The target is a DUF6415 family natural product biosynthesis protein from Streptomyces.

Target sequence: MRARARRALTEAIPPDDLDSVVTALRGYAQRLIPDVERLAHEEPSGSAPRYAASVCVMTARDRLRLGNGGTLAVRIAVAQKLARAVTALCDHYENLGRQA

Starting nanobody (VHH) sequence: EVQLVESGGGVVQPGGSLRLSCAASGSISSRKYMAWYRQAPGKQRELVALIDSDGITASADSVKGRFTISRVNAKDTVYLQMNSLRPEDTALYYCYMLSFRGGRIDEYWGQGTLVTVSS

This is the structural model for those sequences.
């Protein structure tokens, strides 16, 4: 998940691959959200890790509501937003799981 | 190493407003969460509000609707707009940054700015 998201942010995405990249990133976000949300609720109420993870989940859900876009530029921007959401979900998943 | 410097604290009447600022010595633009904590005399430090790199926020219930956290990444600055202030908001307010590095966190704290709400 993390490596795929990193490549989408650091490499030019061929236009022919864009739909498959977006589909994969949406799938990763959908799988990570419940795990990060569960781990966040195991953190103390009012703690920074819990607040940060909760905001990350809110951001990821917001980005899952995005359409794929019409123009190439908008489609690339959507893919990059999803990749940043997946990267953030992975950060929280690893940090909170390491603390557990 | 990142340094965080708060400003904008002072004495204000109940119902008044203040805007706190936090200047960071490094970029706050990516993979960084900025927050404000406060500590009232004799109490534990508590998180007040947090903002992610995209501007999505969360706030403690005690300040919802009254306090707004914001950030201007081009200035490496975070703000706390505090409205409808109450005596129980009297505290030392700290800027805080949480940064991710390889799935681990680094935490940074400012020195604090004092807010006194007094009639």
């Amino acid at each position: 998940m993390r490596a795929r998201a990193r490549r989408a942010l650091t490499e030019a995405i061929p236009p022919d691959d864009l739909d498959s990249v977006v589909t994969a990133l949406r799938g990763y976000a959908q799988r990570l959200i419940p795990d990060v949300e569960r781990l966040a609720h195991e953190e103390p109420s009012g703690s920074a890790p819990r607040y940060a993870a909760s905001v990350c989940v809110m951001t990821a859900r917001d980005r899952l509501r995005l359409g794929n876009g019409g123009t190439l530029a908008v489609r690339i921007a959507v893919a990059q937003k999803l990749a940043r959401a997946v990267t953030a979900l992975c950060d929280h998943y690893e940090n909170l799981g390491r603390q557990a | 190493e990142v340094q965080l410097v708060e400003s904008g604290g002072g004495v204000v009447q109940p119902g008044g407003s203040l805007r706190l600022s936090c200047a960071a010595s490094g970029s706050i633009s990516s993979r960084k969460y900025m927050a404000w904590y406060r500590q009232a005399p004799g109490k534990q430090r508590e998180l007040v509000a947090l903002i992610d790199s995209d501007g999505i926020t969360a706030s403690a219930d005690s300040v919802k609707g009254r306090f707004t956290i914001s950030r201007v990444n081009a200035k490496d600055t975070v703000y706390l707009q505090m409205n409808s202030l109450r005596p129980e908001d009297t505290a030392l307010y700290y800027c805080y940054m949480l940064s991710f590095r390889g799935g681990r966190i680094d935490e940074y704290w400012g020195q604090g700015t004092l807010v006194t709400v007094s009639s």

All structures and binding outcomes here are computed predictions, and none is an experimental measurement.

## Mutant 1: Y33P and S59D

With Y33P and S59D, the binder is predicted to fall far short of the current lead, at this point the starting design. In the lead, CDR1 residue Tyr33 rests against target Ala52 and His92 and hydrogen-bonds to the histidine, while CDR2 residue Ser59 only grazes target Tyr51. The mutant has no reliable bound position. Proline removes the aromatic ring and hydroxyl and constrains the backbone, a plausible cause, although its effect cannot be separated from that of S59D. Neither substitution is kept.

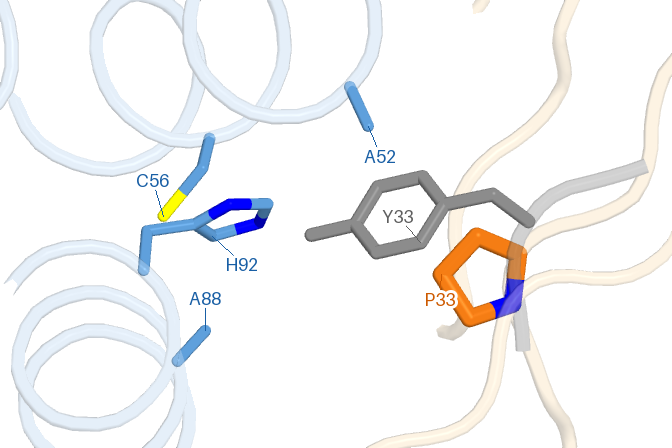
Y33P is shown with the old side chain in gray, the new one in orange, and target Ala52, Cys56, Ala88 and His92 in blue. Each close-up shows one of several predicted models, with close polar atoms joined by dashes; only those that persist from model to model count as bonds in the text.

## Mutant 2: R31D

The predicted affinity conferred by R31D trails that of the current lead by a wide margin. Binder Arg31, in CDR1, forms a salt bridge with target Asp91 but also lies near the positive target Arg2. After the charge reversal, the binder cannot be placed with confidence. This suggests that pairing with Asp91, which an aspartate would repel, matters more than relieving repulsion from Arg2. Arg31 stays.

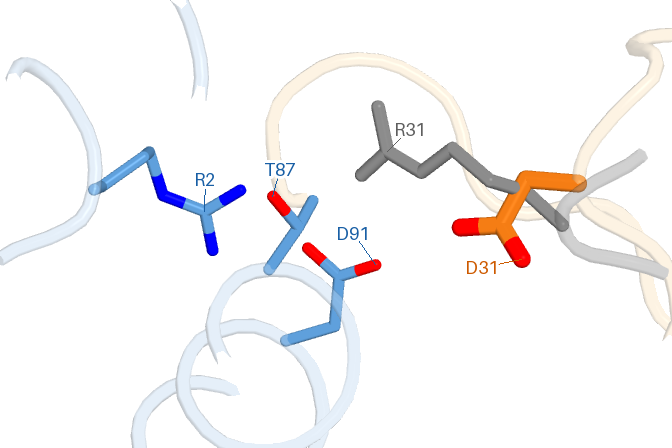
R31D is overlaid on the lead's pose beside target Arg2, Thr87 and Asp91.

## Mutant 3: Y33F and I105R

There is reason to expect that Y33F with I105R makes binding much weaker. Phenylalanine keeps the ring of binder Tyr33 but lacks its hydroxyl for hydrogen bonding to target His92. In CDR3, a long charged side chain replaces Ile105, which only brushes target Asn95 and Gln99. No dependable complex emerges, and either the missing hydroxyl or the added charge could be responsible. Both substitutions are dropped.

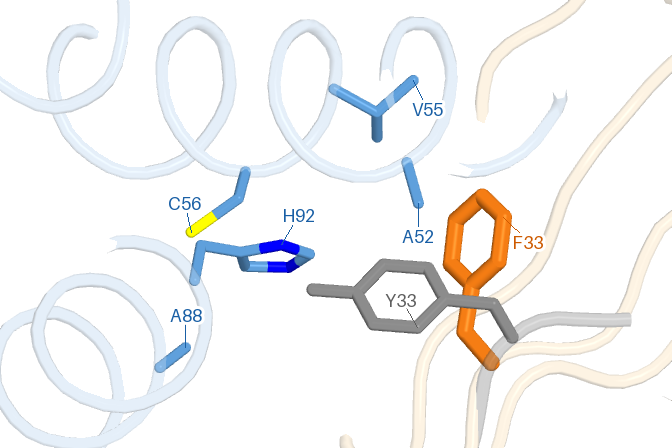
Y33F is shown with target Ala52, Val55, Cys56, Ala88 and His92.

## Mutant 4: R31D and Y33G

With R31D and Y33G in place, predicted binding is far weaker than for the current lead. The pair removes the CDR1 side chains that reach target Asp91, Ala52 and His92, and the binder's placement becomes uncertain. Because R31D causes a large loss alone, this result says little about glycine at position 33. The lead is unchanged.

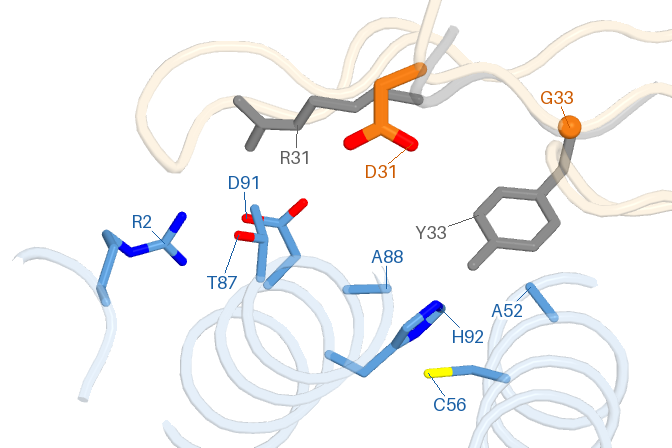
R31D and Y33G are overlaid on the lead's pose near target Arg2, Ala52, Asp91 and His92.

## Mutant 5: T57N and L98F

Carrying T57N and L98F, the binder is predicted to perform much like the current lead. In CDR2, Asn57 skims target Val55 and Met58 as the threonine does. In CDR3, Leu98 lies against target Ala48, whereas Phe98 meets target Ala52, and binder Tyr96 loses its own contact with Ala48. The larger ring appears to redistribute nonpolar contact along the helix without a net gain. The pair is not adopted.

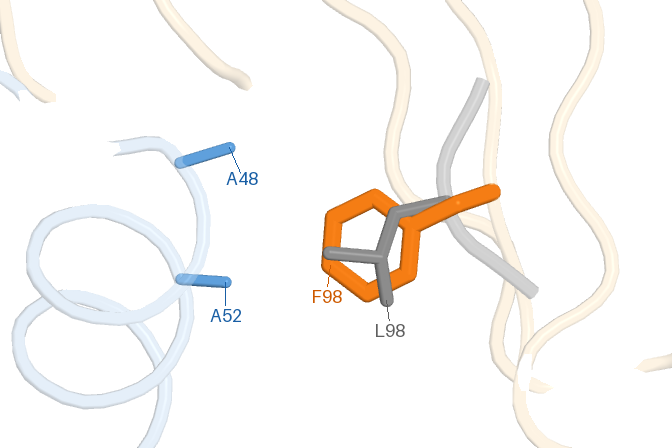
L98F is shown beside target Ala48 and Ala52.

## Mutant 6: F100T

The computed affinity with F100T falls far below that of the current lead. Binder Phe100, in CDR3, lies across the helical target residues Asp91, His92 and Asn95. With threonine, no binding arrangement is predicted with confidence. A short, branched, partly polar side chain probably cannot cover this surface as the ring does. Phe100 is retained.

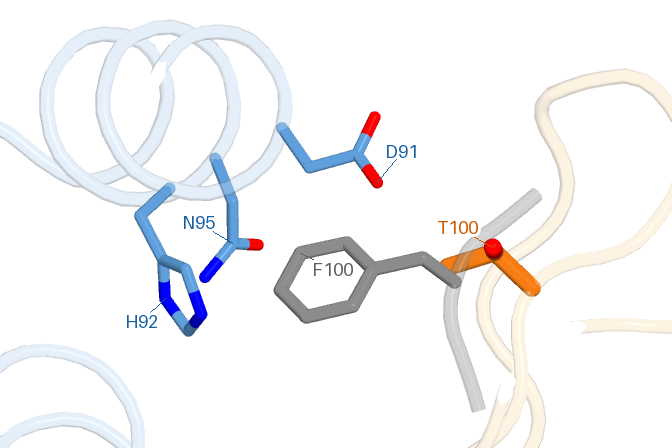
F100T is overlaid on the lead's pose with target Asp91, His92 and Asn95.

## Mutant 7: I56V and T57S

I56V and T57S together are expected to make binding stronger. In CDR2, Ile56 contacts target Val55, Met58 and Thr59, and the smaller Val56 keeps the hydrophobic partners Val55 and Met58. Binder Ser57, like the threonine, makes only glancing contact with these same residues. Each substitution trims a methyl group, which may ease the loop's fit against the helix, but the contacts do not explain the gain and neither change is isolated. This mutant becomes the current lead.

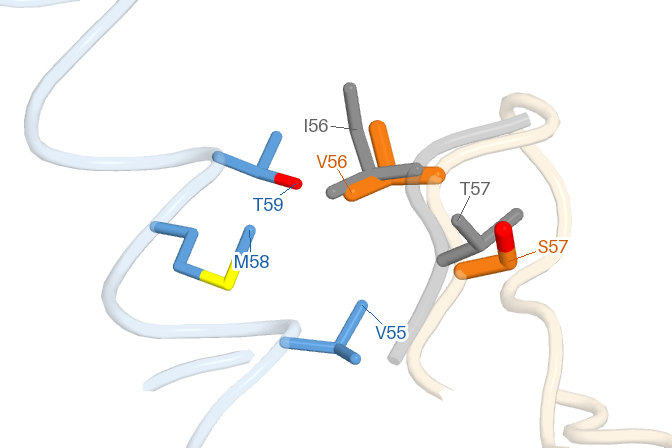
I56V and T57S are shown with target Val55, Met58 and Thr59.

## Mutant 8: A58L

With A58L in place, modelled binding is stronger than for the current lead. Binder position 58, in CDR2, sits against target Tyr51 both before and after the change. Leucine offers more nonpolar surface than alanine, so fuller packing against the aromatic ring is a reasonable explanation. As the only change, A58L takes the credit, and it joins I56V and T57S in the current lead.

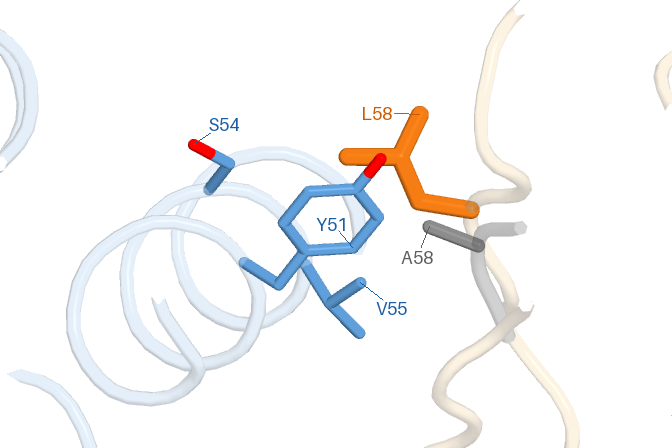
A58L is shown with target Tyr51, Ser54 and Val55.

## Mutant 9: F100L

The F100L binder is predicted to perform about as well as the current lead. Leu100 preserves the phenylalanine's contacts with target Asp91, His92 and Asn95, although binder Leu98 loses its contact with target Ala48. A bulky hydrophobic side chain therefore seems sufficient here, even without an aromatic ring. In the absence of a gain, the lead keeps Phe100.

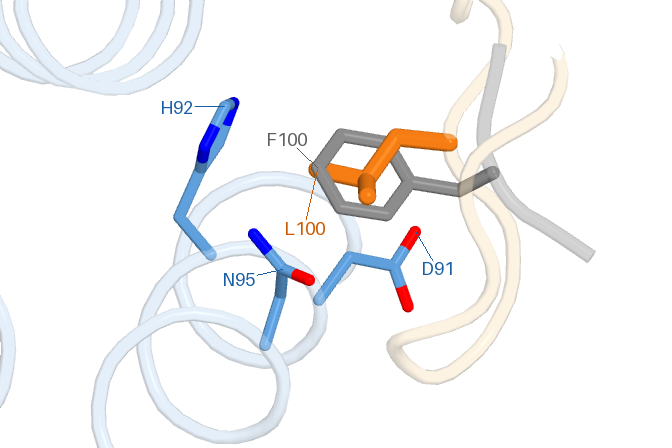
F100L is shown against target Asp91, His92 and Asn95.

## Mutant 10: L50R

The predicted affinity conferred by L50R lags far behind that of the current lead. Binder Leu50, in CDR2, nestles against target Tyr51, Ala52 and Val55, while the arginine mutant has no well-defined position on the target. This largely nonpolar patch offers no countercharge, so burying a long, positive side chain there is probably costly. The substitution is discarded.

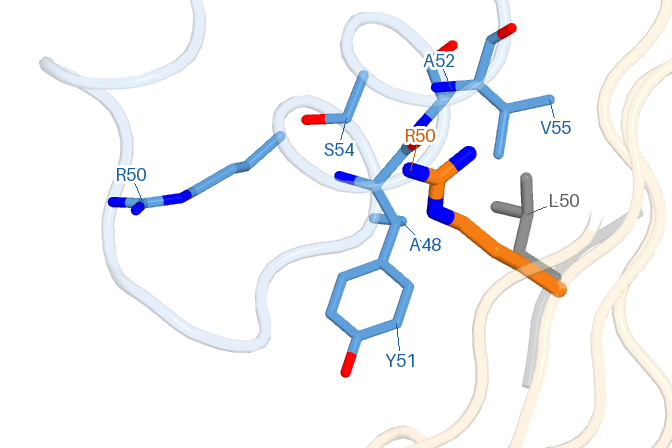
L50R is overlaid on the lead's pose with target Ala48, Arg50, Tyr51, Ala52, Ser54 and Val55.

## Mutant 11: L58F and G103D

There is reason to expect that L58F with G103D weakens binding greatly. Binder Phe58 still meets target Tyr51. In CDR3, Asp103 keeps the glycine's backbone hydrogen bond to target Arg98 and adds a salt bridge to it, but also presses against the negative target Glu94. Elsewhere, binder Arg31 gains contact with target Ala88 and is no longer close to target Arg2, and binder Tyr37 hydrogen-bonds to the backbone of target Ala48.

Repulsion from Glu94, loss of glycine's flexibility or a poorer fit of the ring at position 58 may outweigh these additions. Neither substitution is carried forward.

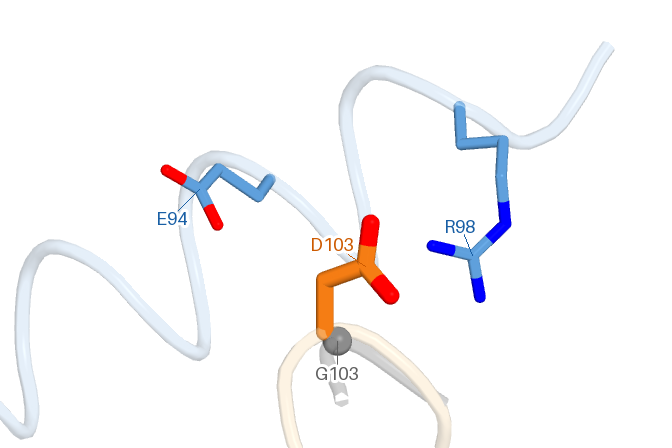
G103D is shown with target Glu94 and Arg98.

## Mutant 12: L98G and F100R

With L98G and F100R in CDR3, computed binding is much weaker than for the current lead. Gly98 loses the leucine's contact with target Ala48. Arg100 lies against target Ala88, Asp91 and His92, with a salt bridge to Asp91 and a backbone hydrogen bond to target Asn95. Binder Tyr37 and Leu58 also gain contacts, with target Ala48 and Val55 respectively.

However, binder Tyr33 loses both its packing and its hydrogen bond with target His92, and binder Gly103 no longer bonds to target Arg98. The new interactions apparently fail to offset these losses, though the blame cannot be assigned to either substitution alone. Both are rejected.

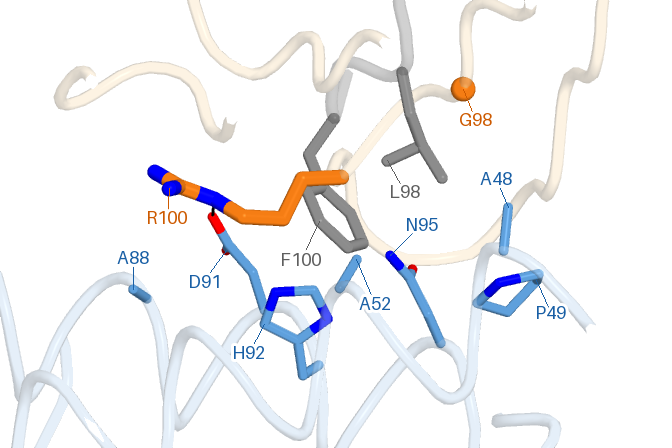
L98G and F100R are shown near target Ala48, Ala52, Ala88, Asp91, His92 and Asn95.

## Mutant 13: F100S

The F100S binder is predicted to underperform the current lead. Ser100 hydrogen-bonds to target Asn95 but gives up the ring's packing across target Asp91, His92 and Asn95. Binder Arg104 gains a backbone hydrogen bond to Asn95, and binder Arg31 is no longer near target Arg2. Taken with the threonine and leucine results, this suggests that position 100 needs hydrophobic bulk, for which added hydrogen bonds do not compensate. The lead stands.

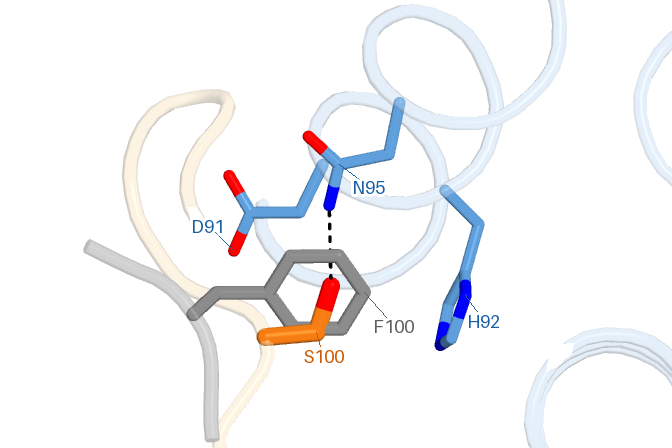
F100S is shown beside target Asp91, His92 and Asn95.

## Mutant 14: Y96F and G102D

The modelled affinity conferred by Y96F and G102D trails that of the current lead. In CDR3, Phe96 keeps the tyrosine's contact with target Ala48. Binder Gly102 lightly touches target Arg98, but Asp102 finds no lasting partner on the target. Binder Leu58 gains contacts with target Val55 and Met58. These changes do not clearly explain the decline, which might reflect the missing hydroxyl or a less flexible loop. The pair is set aside.

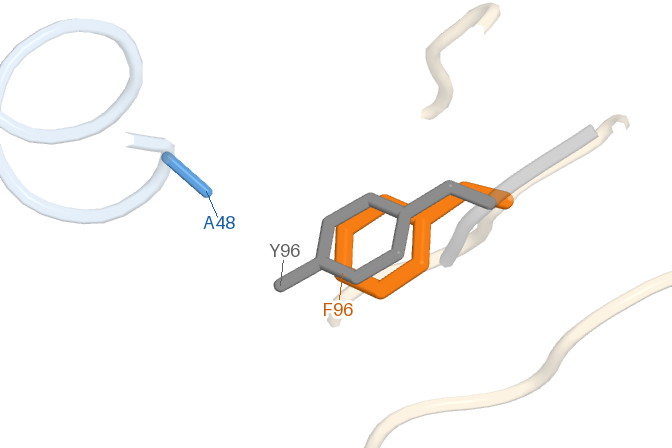
Y96F is shown next to target Ala48.

## Mutant 15: Y33S

Y33S is expected to make binding far weaker. Serine keeps a hydroxyl at binder position 33 but lacks the ring that rests on target Ala52 and His92, and it is probably too short to reproduce the hydrogen bond to His92. The predicted complex is unreliable. This single substitution shows that a hydroxyl alone does not replace Tyr33, which remains in the lead.

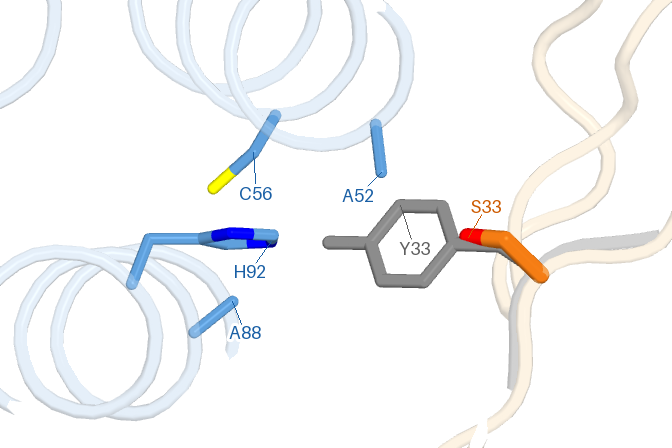
Y33S is shown with target Ala52, Cys56, Ala88 and His92.

## Mutant 16: S30T

With S30T in place, predicted binding is about the same as for the current lead. Neither serine nor threonine at this CDR1 position touches the target consistently. The neighboring binder Arg31 gains contact with target Ala88, without evident benefit. A conservative change outside the contact surface appears to be tolerated, but it is not adopted.

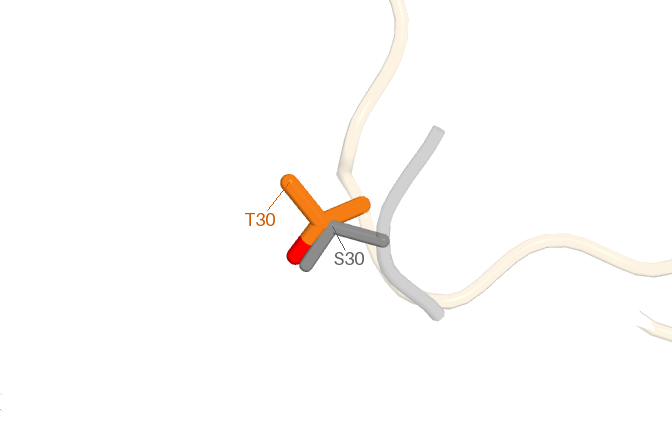
S30T is shown with no target residue close enough to be drawn.

## Mutant 17: D52S

The D52S binder is predicted to perform on a par with the current lead. In CDR2, Asp52 sits against target Val55 and hydrogen-bonds to target Thr59, whereas Ser52 retains only faint contact with Val55. The aspartate's interactions seem to add little overall, perhaps because stripping water from a charged group offsets their benefit. The lead keeps Asp52.

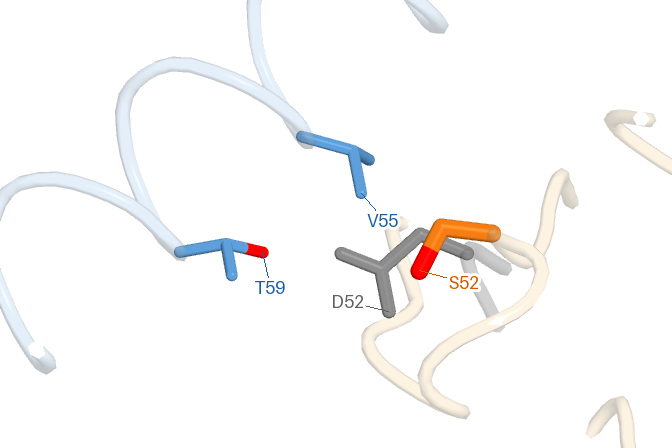
D52S is shown with target Val55 and Thr59.

## Mutant 18: Y33T and F100A

The expected affinity with Y33T and F100A is far below that of the current lead. Binder Tyr33 and Phe100 both lean on target His92, and between them also cover target Ala52, Asp91 and Asn95. With small side chains in their places, no trustworthy bound structure results. The individual effects are unresolved, but the loss agrees with earlier substitutions of small residues at each position. Neither change is kept.

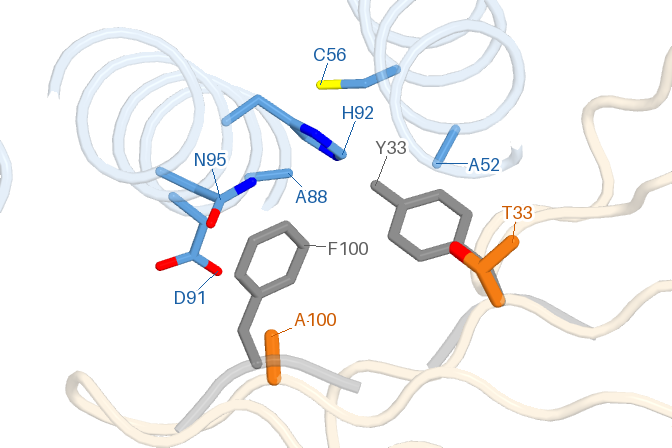
Y33T and F100A are overlaid on the lead's pose near target Ala52, Asp91, His92 and Asn95.

## Mutant 19: D54Q and S59W

There is reason to expect that D54Q with S59W makes binding much weaker. In CDR2, the salt bridge from Asp54 to target Arg63 gives way to a hydrogen bond from neutral Gln54. Binder Trp59, despite its size, only grazes target Tyr51 as the serine does, while binder Leu58 gains contacts with target Val55 and Met58. The lost charge pairing is a plausible cause, although a poorly accommodated tryptophan could also contribute. The lead is unchanged.

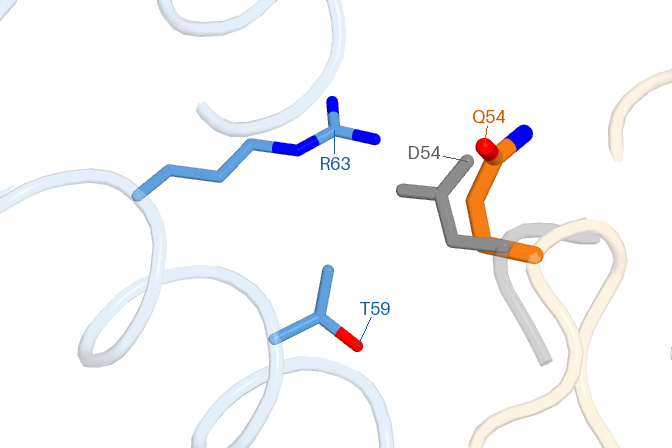
D54Q is shown with target Thr59 and Arg63.

## Final design

The best design overall is mutant 8, which carries I56V, T57S and A58L, all in CDR2. It is predicted to bind better than the starting nanobody, and its interface is modelled with moderate confidence.

Final sequence: EVQLVESGGGVVQPGGSLRLSCAASGSISSRKYMAWYRQAPGKQRELVALIDSDGVSLSADSVKGRFTISRVNAKDTVYLQMNSLRPEDTALYYCYMLSFRGGRIDEYWGQGTLVTVSS

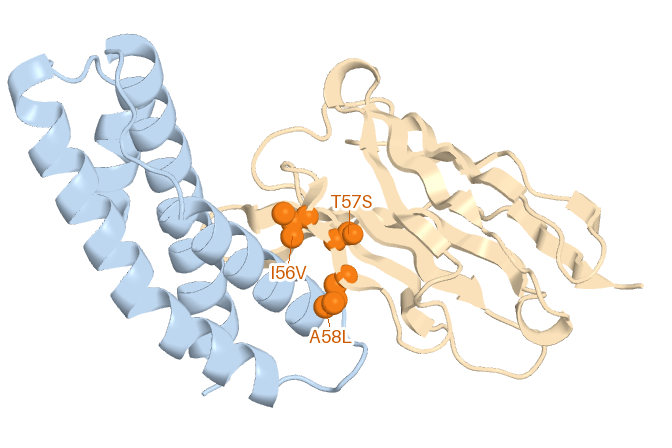
The whole final complex is shown with the target in pale blue, the binder in pale orange, and the side chains changed by I56V, T57S and A58L as orange spheres.

## What the predictions favor against this target

The predictions favor large side chains around target His92. Binder position 33 does best as tyrosine, which supplies both packing and a hydrogen bond. Every mutant lacking it fares far worse, although only serine is tested alone. Binder position 100 calls for hydrophobic bulk, with phenylalanine and leucine about equal and serine or threonine worse.

Along the target helix bearing Ala48, Tyr51, Ala52, Val55 and Met58, nonpolar partners are favored. Binder Leu47, Tyr96 and Leu98 cover Ala48, and binder Leu50 occupies the middle of the patch. The predicted gains arise along this helix, from leucine at binder position 58 and from Val56 and Ser57 as a pair.

The favored charges are binder Arg31 opposite target Asp91 and, less certainly, binder Asp54 opposite target Arg63. Glycine is the safer choice at binder positions 102 and 103, though aspartate at each is tested only alongside another substitution. S30T and D52S are tolerated without benefit.

The predictions argue against shrinking binder Tyr33, placing a small polar residue at position 100, reversing the charge at position 31 or burying arginine at position 50. They also caution against judging a design by a new salt bridge, since the mutants that gain one, alongside nearby repulsion or lost packing, are predicted to bind far more weakly.